# Shaping a minibinder against an AIG1-type G domain

A phenylalanine on a loop marks one end of the binding site on this target, an AIG1-type G domain-containing protein from Percomorphaceae. From there the site runs across strands to a largely nonpolar helix face.

Target sequence: MATDGETTNQWKTTVIISSSIQNHESCRILSTQQHRIRFSDRITSGAFIFPLSGTAFLFVELQELAENSEELELMDRIKNFVEIHRNCFLLLFAPLNEPKELQTLKVIQNRFFGSNLKILTVRNYAEMVKGMLMIVKATSKPHMDSIRDRNASG

Starting minibinder, 68 residues: NDNSDMSEKDKALLFKMQKLFLRMIKDGKKVRKTAKKFKKIVERLIKKNKNPPKVATSFLEFLNSLLQ

Here is the predicted structure of the unmutated complex.
């Protein structure tokens, strides 16, 4: 029997994804949910841009930040991202919820306190995609693109 | 970046509200009542400061976009 249909299954959007992560699992998940995907070399490495909602996300894996040089490169990438996008989110991939992941989150929060950055922690790629789509759908509510259910009557 | 006059306690409140709210959206929870409540709090925090931080004004803009 049919589900409630309250989720993103019926709603579709367009996302522009950095070519640097075109093989990322989140891209596969987005594709199976029938969203329109385009890849670009012209956006921040690791970025997901949703043009219809004016929302941008930057994906970061916290397990990659083992050394100070990696942290500095991350902070520069975040800085450039924030300077470009007025409505922006950082997606922190923290599957283990370990003290090191929490410490890195704290550093980022303090460093970018004076900026537009909003931070969402995710534990797996399905949660990452759901989080992005839930936020994007919420900010594009007035423009549902005729989500009116034509499927009910053909 | 750190030019805000906001106290450390108010900074912590902003981060806690943002974290909770984004988690509520991610989990598909009822957010409109919480958005209205958080909007009032953020507006007070902004008024307390002569130079409010962008994290506060950006969060307020986000809350307003959800309440349209």
């Amino acid at each position: 029997m049919a589900t409630d249909g309250e989720t993103t299954n019926q709603w579709k959007t367009t996302v522009i994804i950095s070519s640097s992560i075109q093989n990322h699992e989140s891209c596969r998940i987005l594709s199976t949910q029938q969203h329109r995907i385009r890849f670009s070399d012209r956006i921040t490495s690791g970025a997901f841009i949703f043009p219809l909602s004016g929302t941008a996300f930057l994906f970061v894996e916290l397990q990659e930040l083992a050394e100070n040089s990696e942290e500095l490169e991350l902070m520069d990438r975040i800085k450039n991202f924030v300077e470009i996008h007025r409505n922006c989110f950082l997606l922190l991939f923290a599957p283990l919820n370990e003290p090191k992941e929490l410490q890195t989150l704290k550093v980022i929060q303090n460093r970018f306190f004076g900026s537009n950055l909003k931070i969402l922690t995710v534990r797996n790629y399905a949660e990452m995609v759901k989080g992005m789509l839930m936020i994007v759908k919420a900010t594009s509510k007035p423009h549902m693109d005729s989500i009116r259910d034509r499927n009910a009557s053909g | 970046n750190d030019n805000s006059d906001m106290s450390e306690k108010d900074k912590a409140l902003l981060f806690k509200m943002q974290k909770l709210f984004l988690r509520m959206i991610k989990d598909g929870k009822k957010v409109r009542k919480t958005a209205k409540k958080f909007k009032k709090i953020v507006e007070r925090l902004i008024k307390k400061n002569k130079n409010p931080p962008k994290v506060a004004t950006s969060f307020l803009e986000f809350l307003n976009s959800l309440l349209q």

Initially, the binder's helix 1, helix 3 and nearby loops surrounded that residue, target Phe113, and the helices extended to target Ile135. All structures and effects on binding were computed, with each outcome judged from the predicted interface and nothing measured.

## 1. F62M

The replacement F62M sharply reduced predicted binding. Phe62, on binder helix 3, had rested against target Phe89, Lys118, Ile135 and Thr139, whereas the variant could not be placed reliably. Flexible methionine probably filled this space less well than a broad ring.

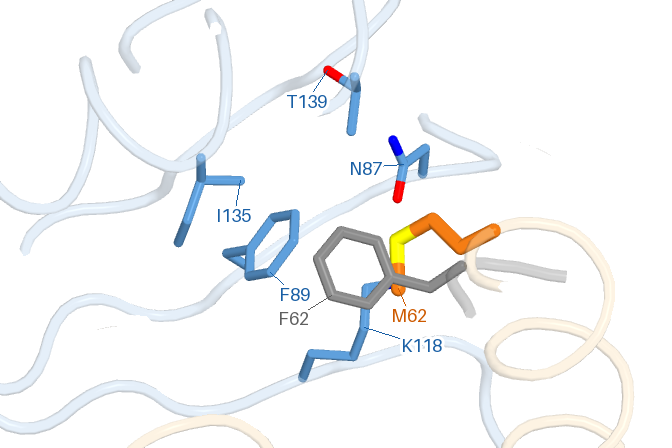
F62M (old side chain gray, new orange) with target Asn87, Phe89, Lys118, Ile135 and Thr139 (blue). Here and below, any dashes link polar atoms that lie close in one sampled model; the text follows the consensus of the predictions, so the two can differ.

## 2. S4L

With S4L, predicted binding was essentially unchanged, and serine was kept. This binder loop residue had only grazed target Phe113, and leucine found no lasting partner. Elsewhere, binder Arg23 came near the like-charged target Arg123.

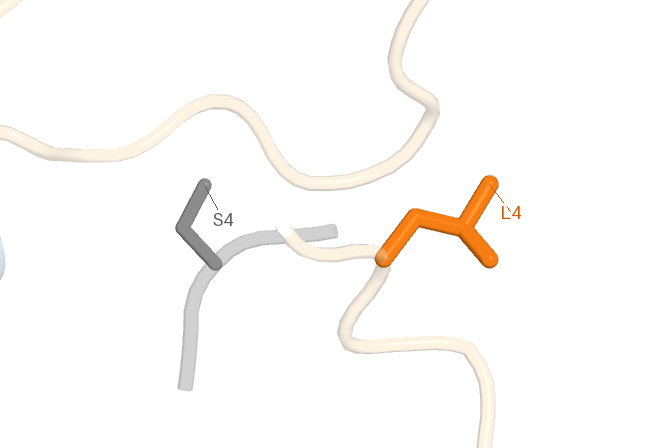
S4L, with no target residue near enough to draw.

## 3. Q18L

The modelled interface deteriorated badly with Q18L. On binder helix 1, Gln18 had lain against target Lys118 and hydrogen-bonded to the backbone of Ile119. Leucine's side chain cannot form that bond, which may explain why no dependable pose emerged.

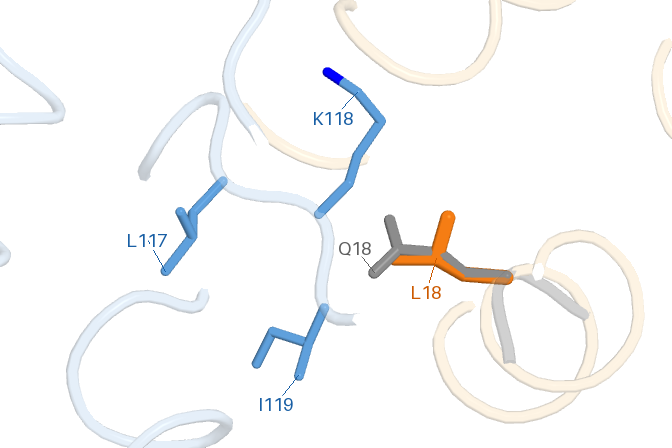
Q18L on the earlier pose, beside target Leu117, Lys118 and Ile119.

## 4. Q18F

Q18F also cut predicted binding steeply, leaving the binder's placement uncertain. Phenylalanine offered more surface for target Lys118 but no amide for the Ile119 backbone. Together, the two variants suggested that nonpolar bulk could not substitute for glutamine's hydrogen bond.

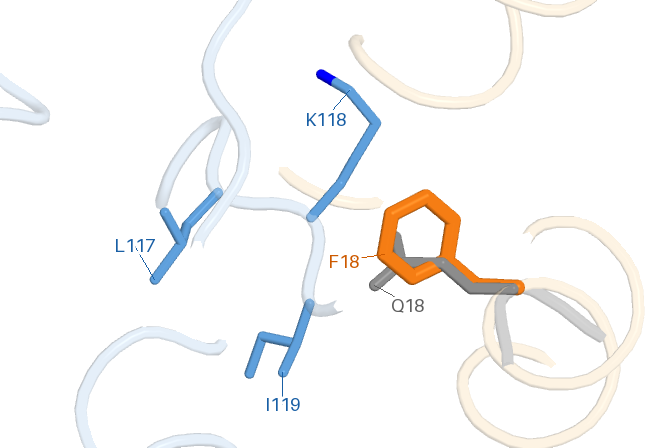
Q18F on the earlier pose, beside target Leu117, Lys118 and Ile119.

## 5. L66W

L66W greatly reduced predicted binding. Leu66, near the end of binder helix 3, had touched Ala138 on the target helix. The variant had no convincing pose, perhaps because tryptophan's double ring needed more room than was available.

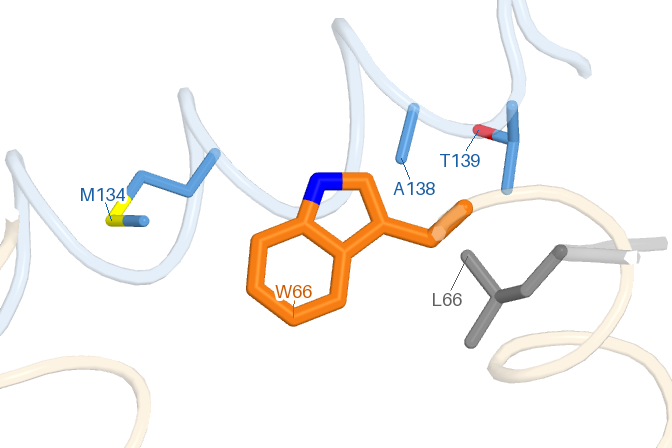
L66W with target Met134, Ala138 and Thr139.

## 6. G28M

After G28M, the modelled interface was far poorer. Gly28, in a binder loop, had merely brushed target Met134, so its contacts did not explain why the pose became unreliable. Methionine may have crowded the target or strained a turn suited to glycine.

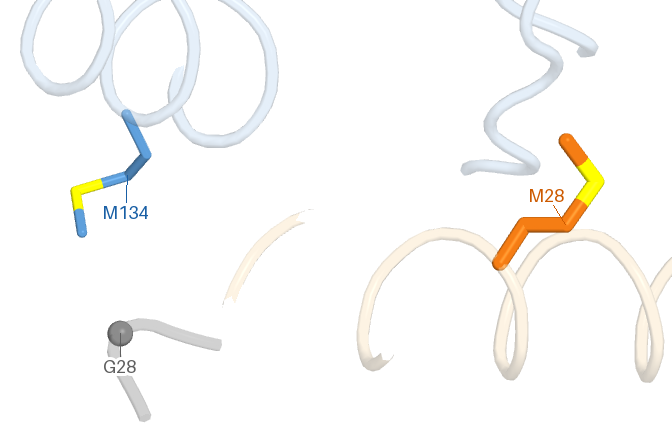
G28M on the earlier pose, near target Met134.

## 7. K54S

Predicted binding fell heavily with K54S. At the start of binder helix 3, Lys54 had lain along target loop residues Gly114 and Ser115. Serine was probably too short to cover them, although the variant gave no trustworthy pose to inspect.

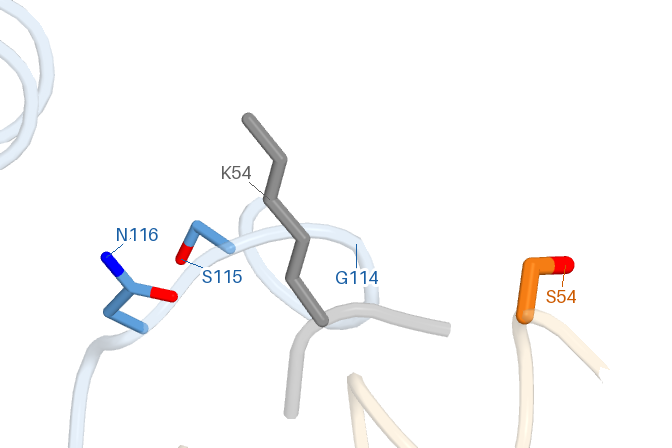
K54S on the earlier pose, beside target Gly114, Ser115 and Asn116.

## 8. F15V

F15V caused a large deterioration in the modelled interface. Phe15, on binder helix 1, had pressed against target Gln109 and Phe113. Short, branched valine presumably could not reach as far as the ring, and the binder no longer docked convincingly.

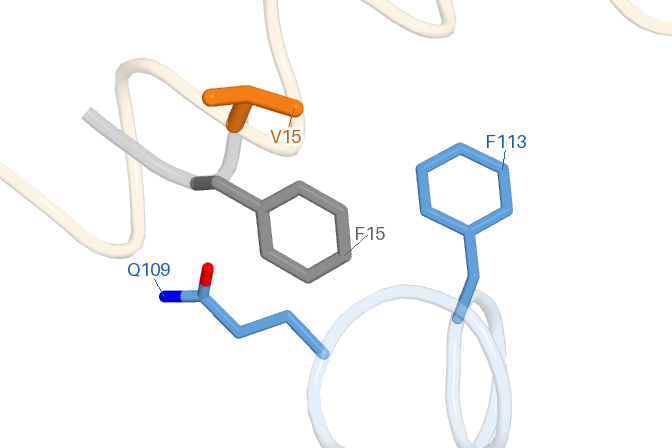
F15V with target Gln109 and Phe113.

## 9. R32L

R32L reduced predicted binding, so the starting sequence was still the best design so far. Arg32, on binder helix 2, had made no persistent target contact, yet the variant's pose was uncertain. The contacts did not explain this result.

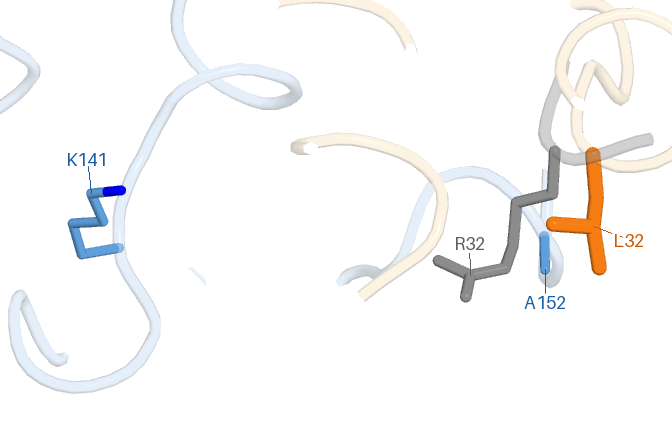
R32L with target Lys141 and Ala152.

## 10. V55A

V55A greatly improved predicted binding and was carried forward. On binder helix 3, Val55 had touched target Phe113 and formed a backbone-to-backbone hydrogen bond with Ser115. Alanine kept both interactions and added a backbone bond to Phe113. Its smaller side chain likely let the main chains approach more closely, and alanine also suits a helix better than valine does.

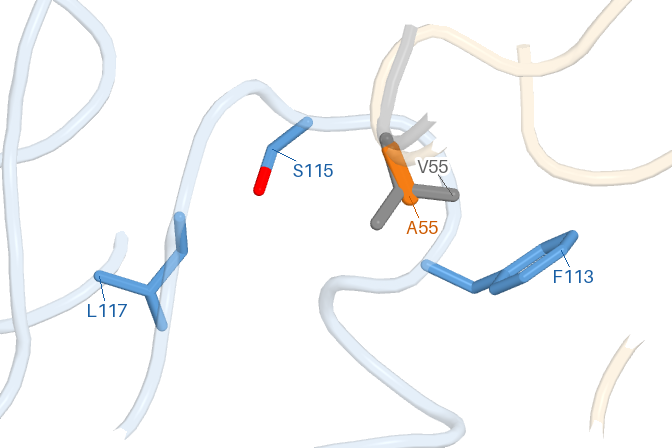
V55A with target Phe113, Ser115 and Leu117.

## 11. K26V

Added to the Ala55 design, K26V left predicted binding about level and was not retained. Lys26, on binder helix 1, had formed a salt bridge with target Glu127 and touched Gly131. Valine met target Leu120 and Gly131, and its backbone hydrogen-bonded to Lys130.

Meanwhile, binder Arg23 took over the Glu127 salt bridge and bonded to the target's Thr121 backbone, but approached positively charged Arg123. These gains and losses may have cancelled.

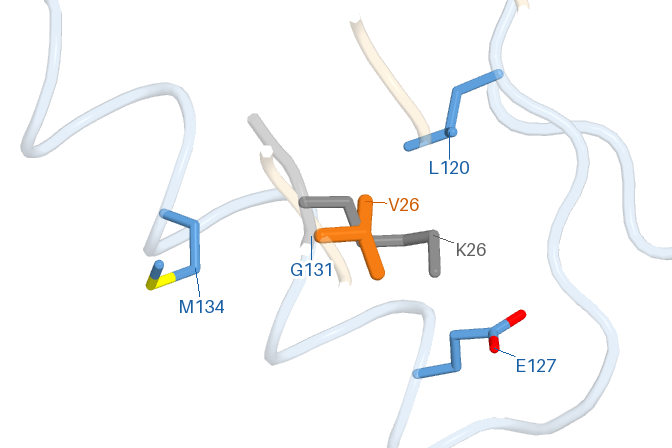
K26V with target Leu120, Glu127, Gly131 and Met134.

## 12. S65K

The modelled interface improved with S65K, which joined V55A in the best design so far. Ser65, on binder helix 3, had scarcely reached target Thr139, whereas lysine settled against it. No salt bridge appeared, so length may have mattered more than charge.

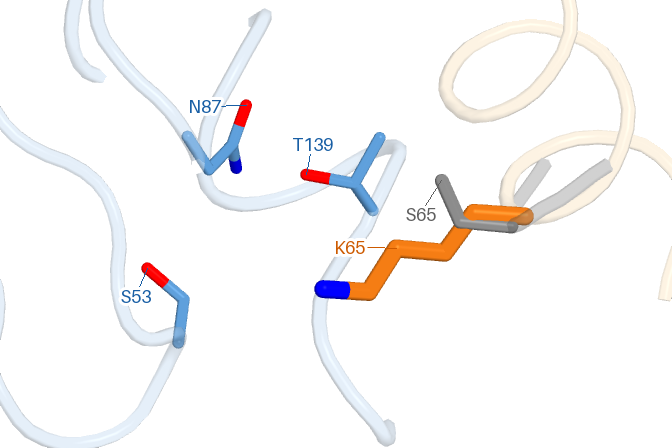
S65K with target Ser53, Asn87 and Thr139.

## 13. L66V

L66V improved predicted binding further and was also kept. Binder Leu66 had leaned on target Ala138; valine only skimmed Ala138 and Thr139, while binder Ile25 gained contact with Ala138. Less bulk on helix 3 may have let helix 1 settle closer, which would also fit the tryptophan result.

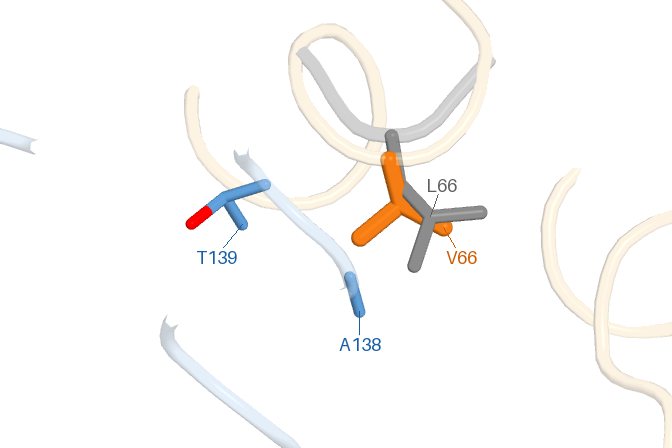
L66V with target Ala138 and Thr139.

## 14. I25W

Against the design carrying Ala55, Lys65 and Val66, I25W severely reduced predicted binding. Binder Ile25 had nestled among target Met134, Ile135 and Ala138. Tryptophan was probably too large for that close fit, and no reliable pose remained.

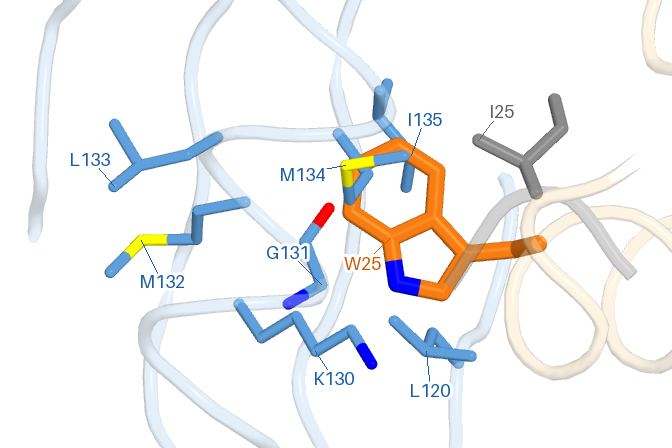
I25W on the earlier pose, with target residues including Leu120, Gly131, Met134 and Ile135.

## 15. L45M

L45M made no appreciable difference to predicted binding and was set aside. Neither side chain at this position on binder helix 2 engaged the target consistently, and exchanging similar nonpolar residues probably disturbed little.

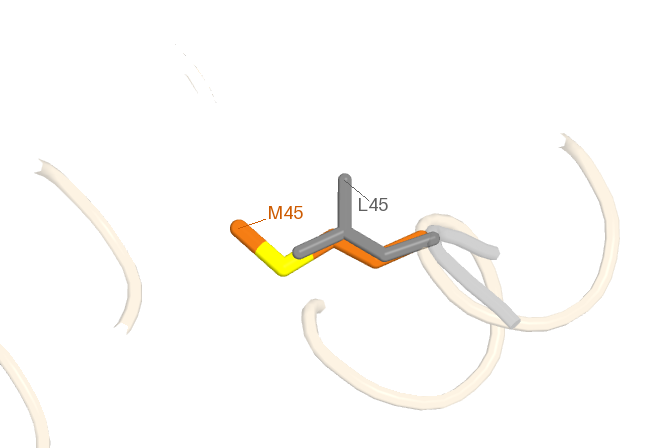
L45M, with no target residue near enough to draw.

## 16. A55V

The reversal A55V made the modelled interface deteriorate markedly. Binder Ala55 had made backbone hydrogen bonds with target Phe113 and Ser115, but with valine the pose became doubtful. Alanine's advantage therefore held with Lys65 and Val66 present, again suggesting that space beside the loop was tight.

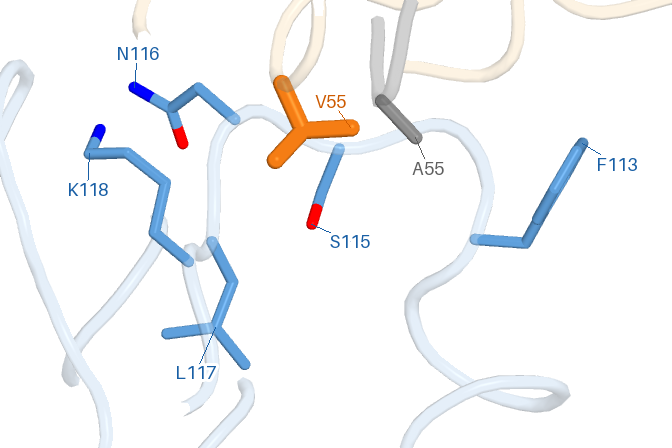
A55V with target residues including Phe113, Ser115 and Leu117.

## 17. F15N

Predicted binding dropped a long way with F15N. Binder Phe15 had covered target Gln109 and Phe113, and the variant lacked a credible pose. Since both polar asparagine and nonpolar valine fared poorly, the large ring itself seemed important.

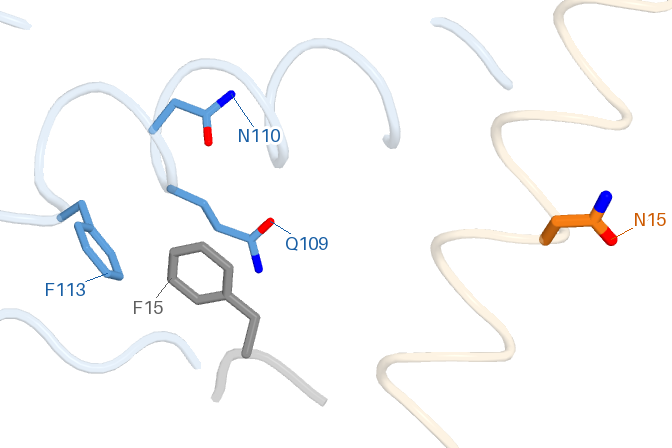
F15N on the earlier pose, beside target Gln109, Asn110 and Phe113.

## 18. K54H

K54H reduced predicted binding, so lysine stayed. Histidine preserved the contacts with target Gly114 and Ser115. Binder Ser58 gained hydrogen bonds to target Lys118 and the Asn116 backbone, but binder Leu22 lost touch with target Leu120. That lost packing may have outweighed the new bonds, though the contacts gave no firm explanation.

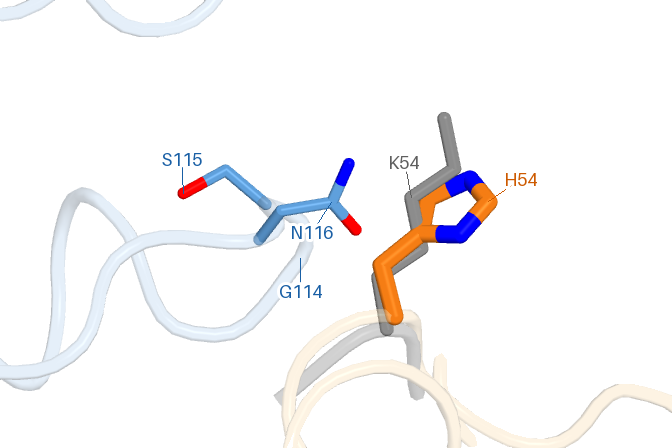
K54H with target Gly114, Ser115 and Asn116.

## What this target wants from a binder

The best design overall combined V55A, S65K and L66V, with predicted binding much improved over the start.

Final sequence: NDNSDMSEKDKALLFKMQKLFLRMIKDGKKVRKTAKKFKKIVERLIKKNKNPPKAATSFLEFLNKVLQ

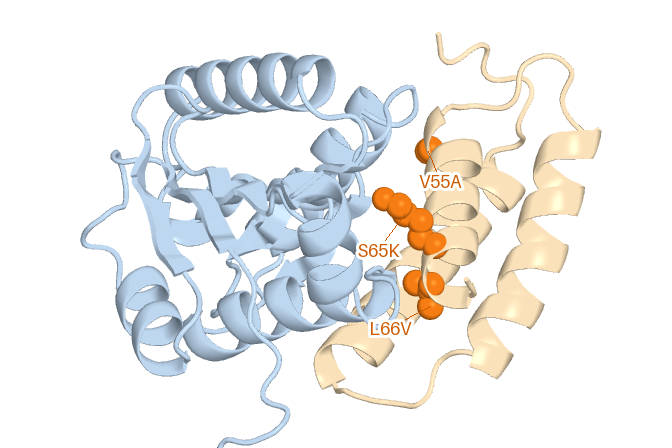
The final complex, with the target pale blue, the binder pale orange and side chains that differ from the start as orange spheres.

Around the target's Phe113 loop, the predictions favor a binder with an aromatic ring at position 15, a long lysine at 54 and a small alanine at 55, whose backbone bonds to the loop. Over the target's strands, they favor binder Gln18 for its hydrogen bond and Phe62 for broad packing; Leu22 also sat there but was never varied. Along the target helix, they favor moderately sized nonpolar binder residues, Ile25 and Val66, with Lys65 reaching target Thr139.

The predictions disfavor tryptophan at binder positions 25 and 66, nonpolar replacements at 18, loss of the rings at 15 and 62, shorter residues at 54 and valine at 55. They also favor keeping Gly28 and Arg32, although these had little contact with the target. Positions 4, 26 and 45 tolerated the replacements tried, without predicted gain.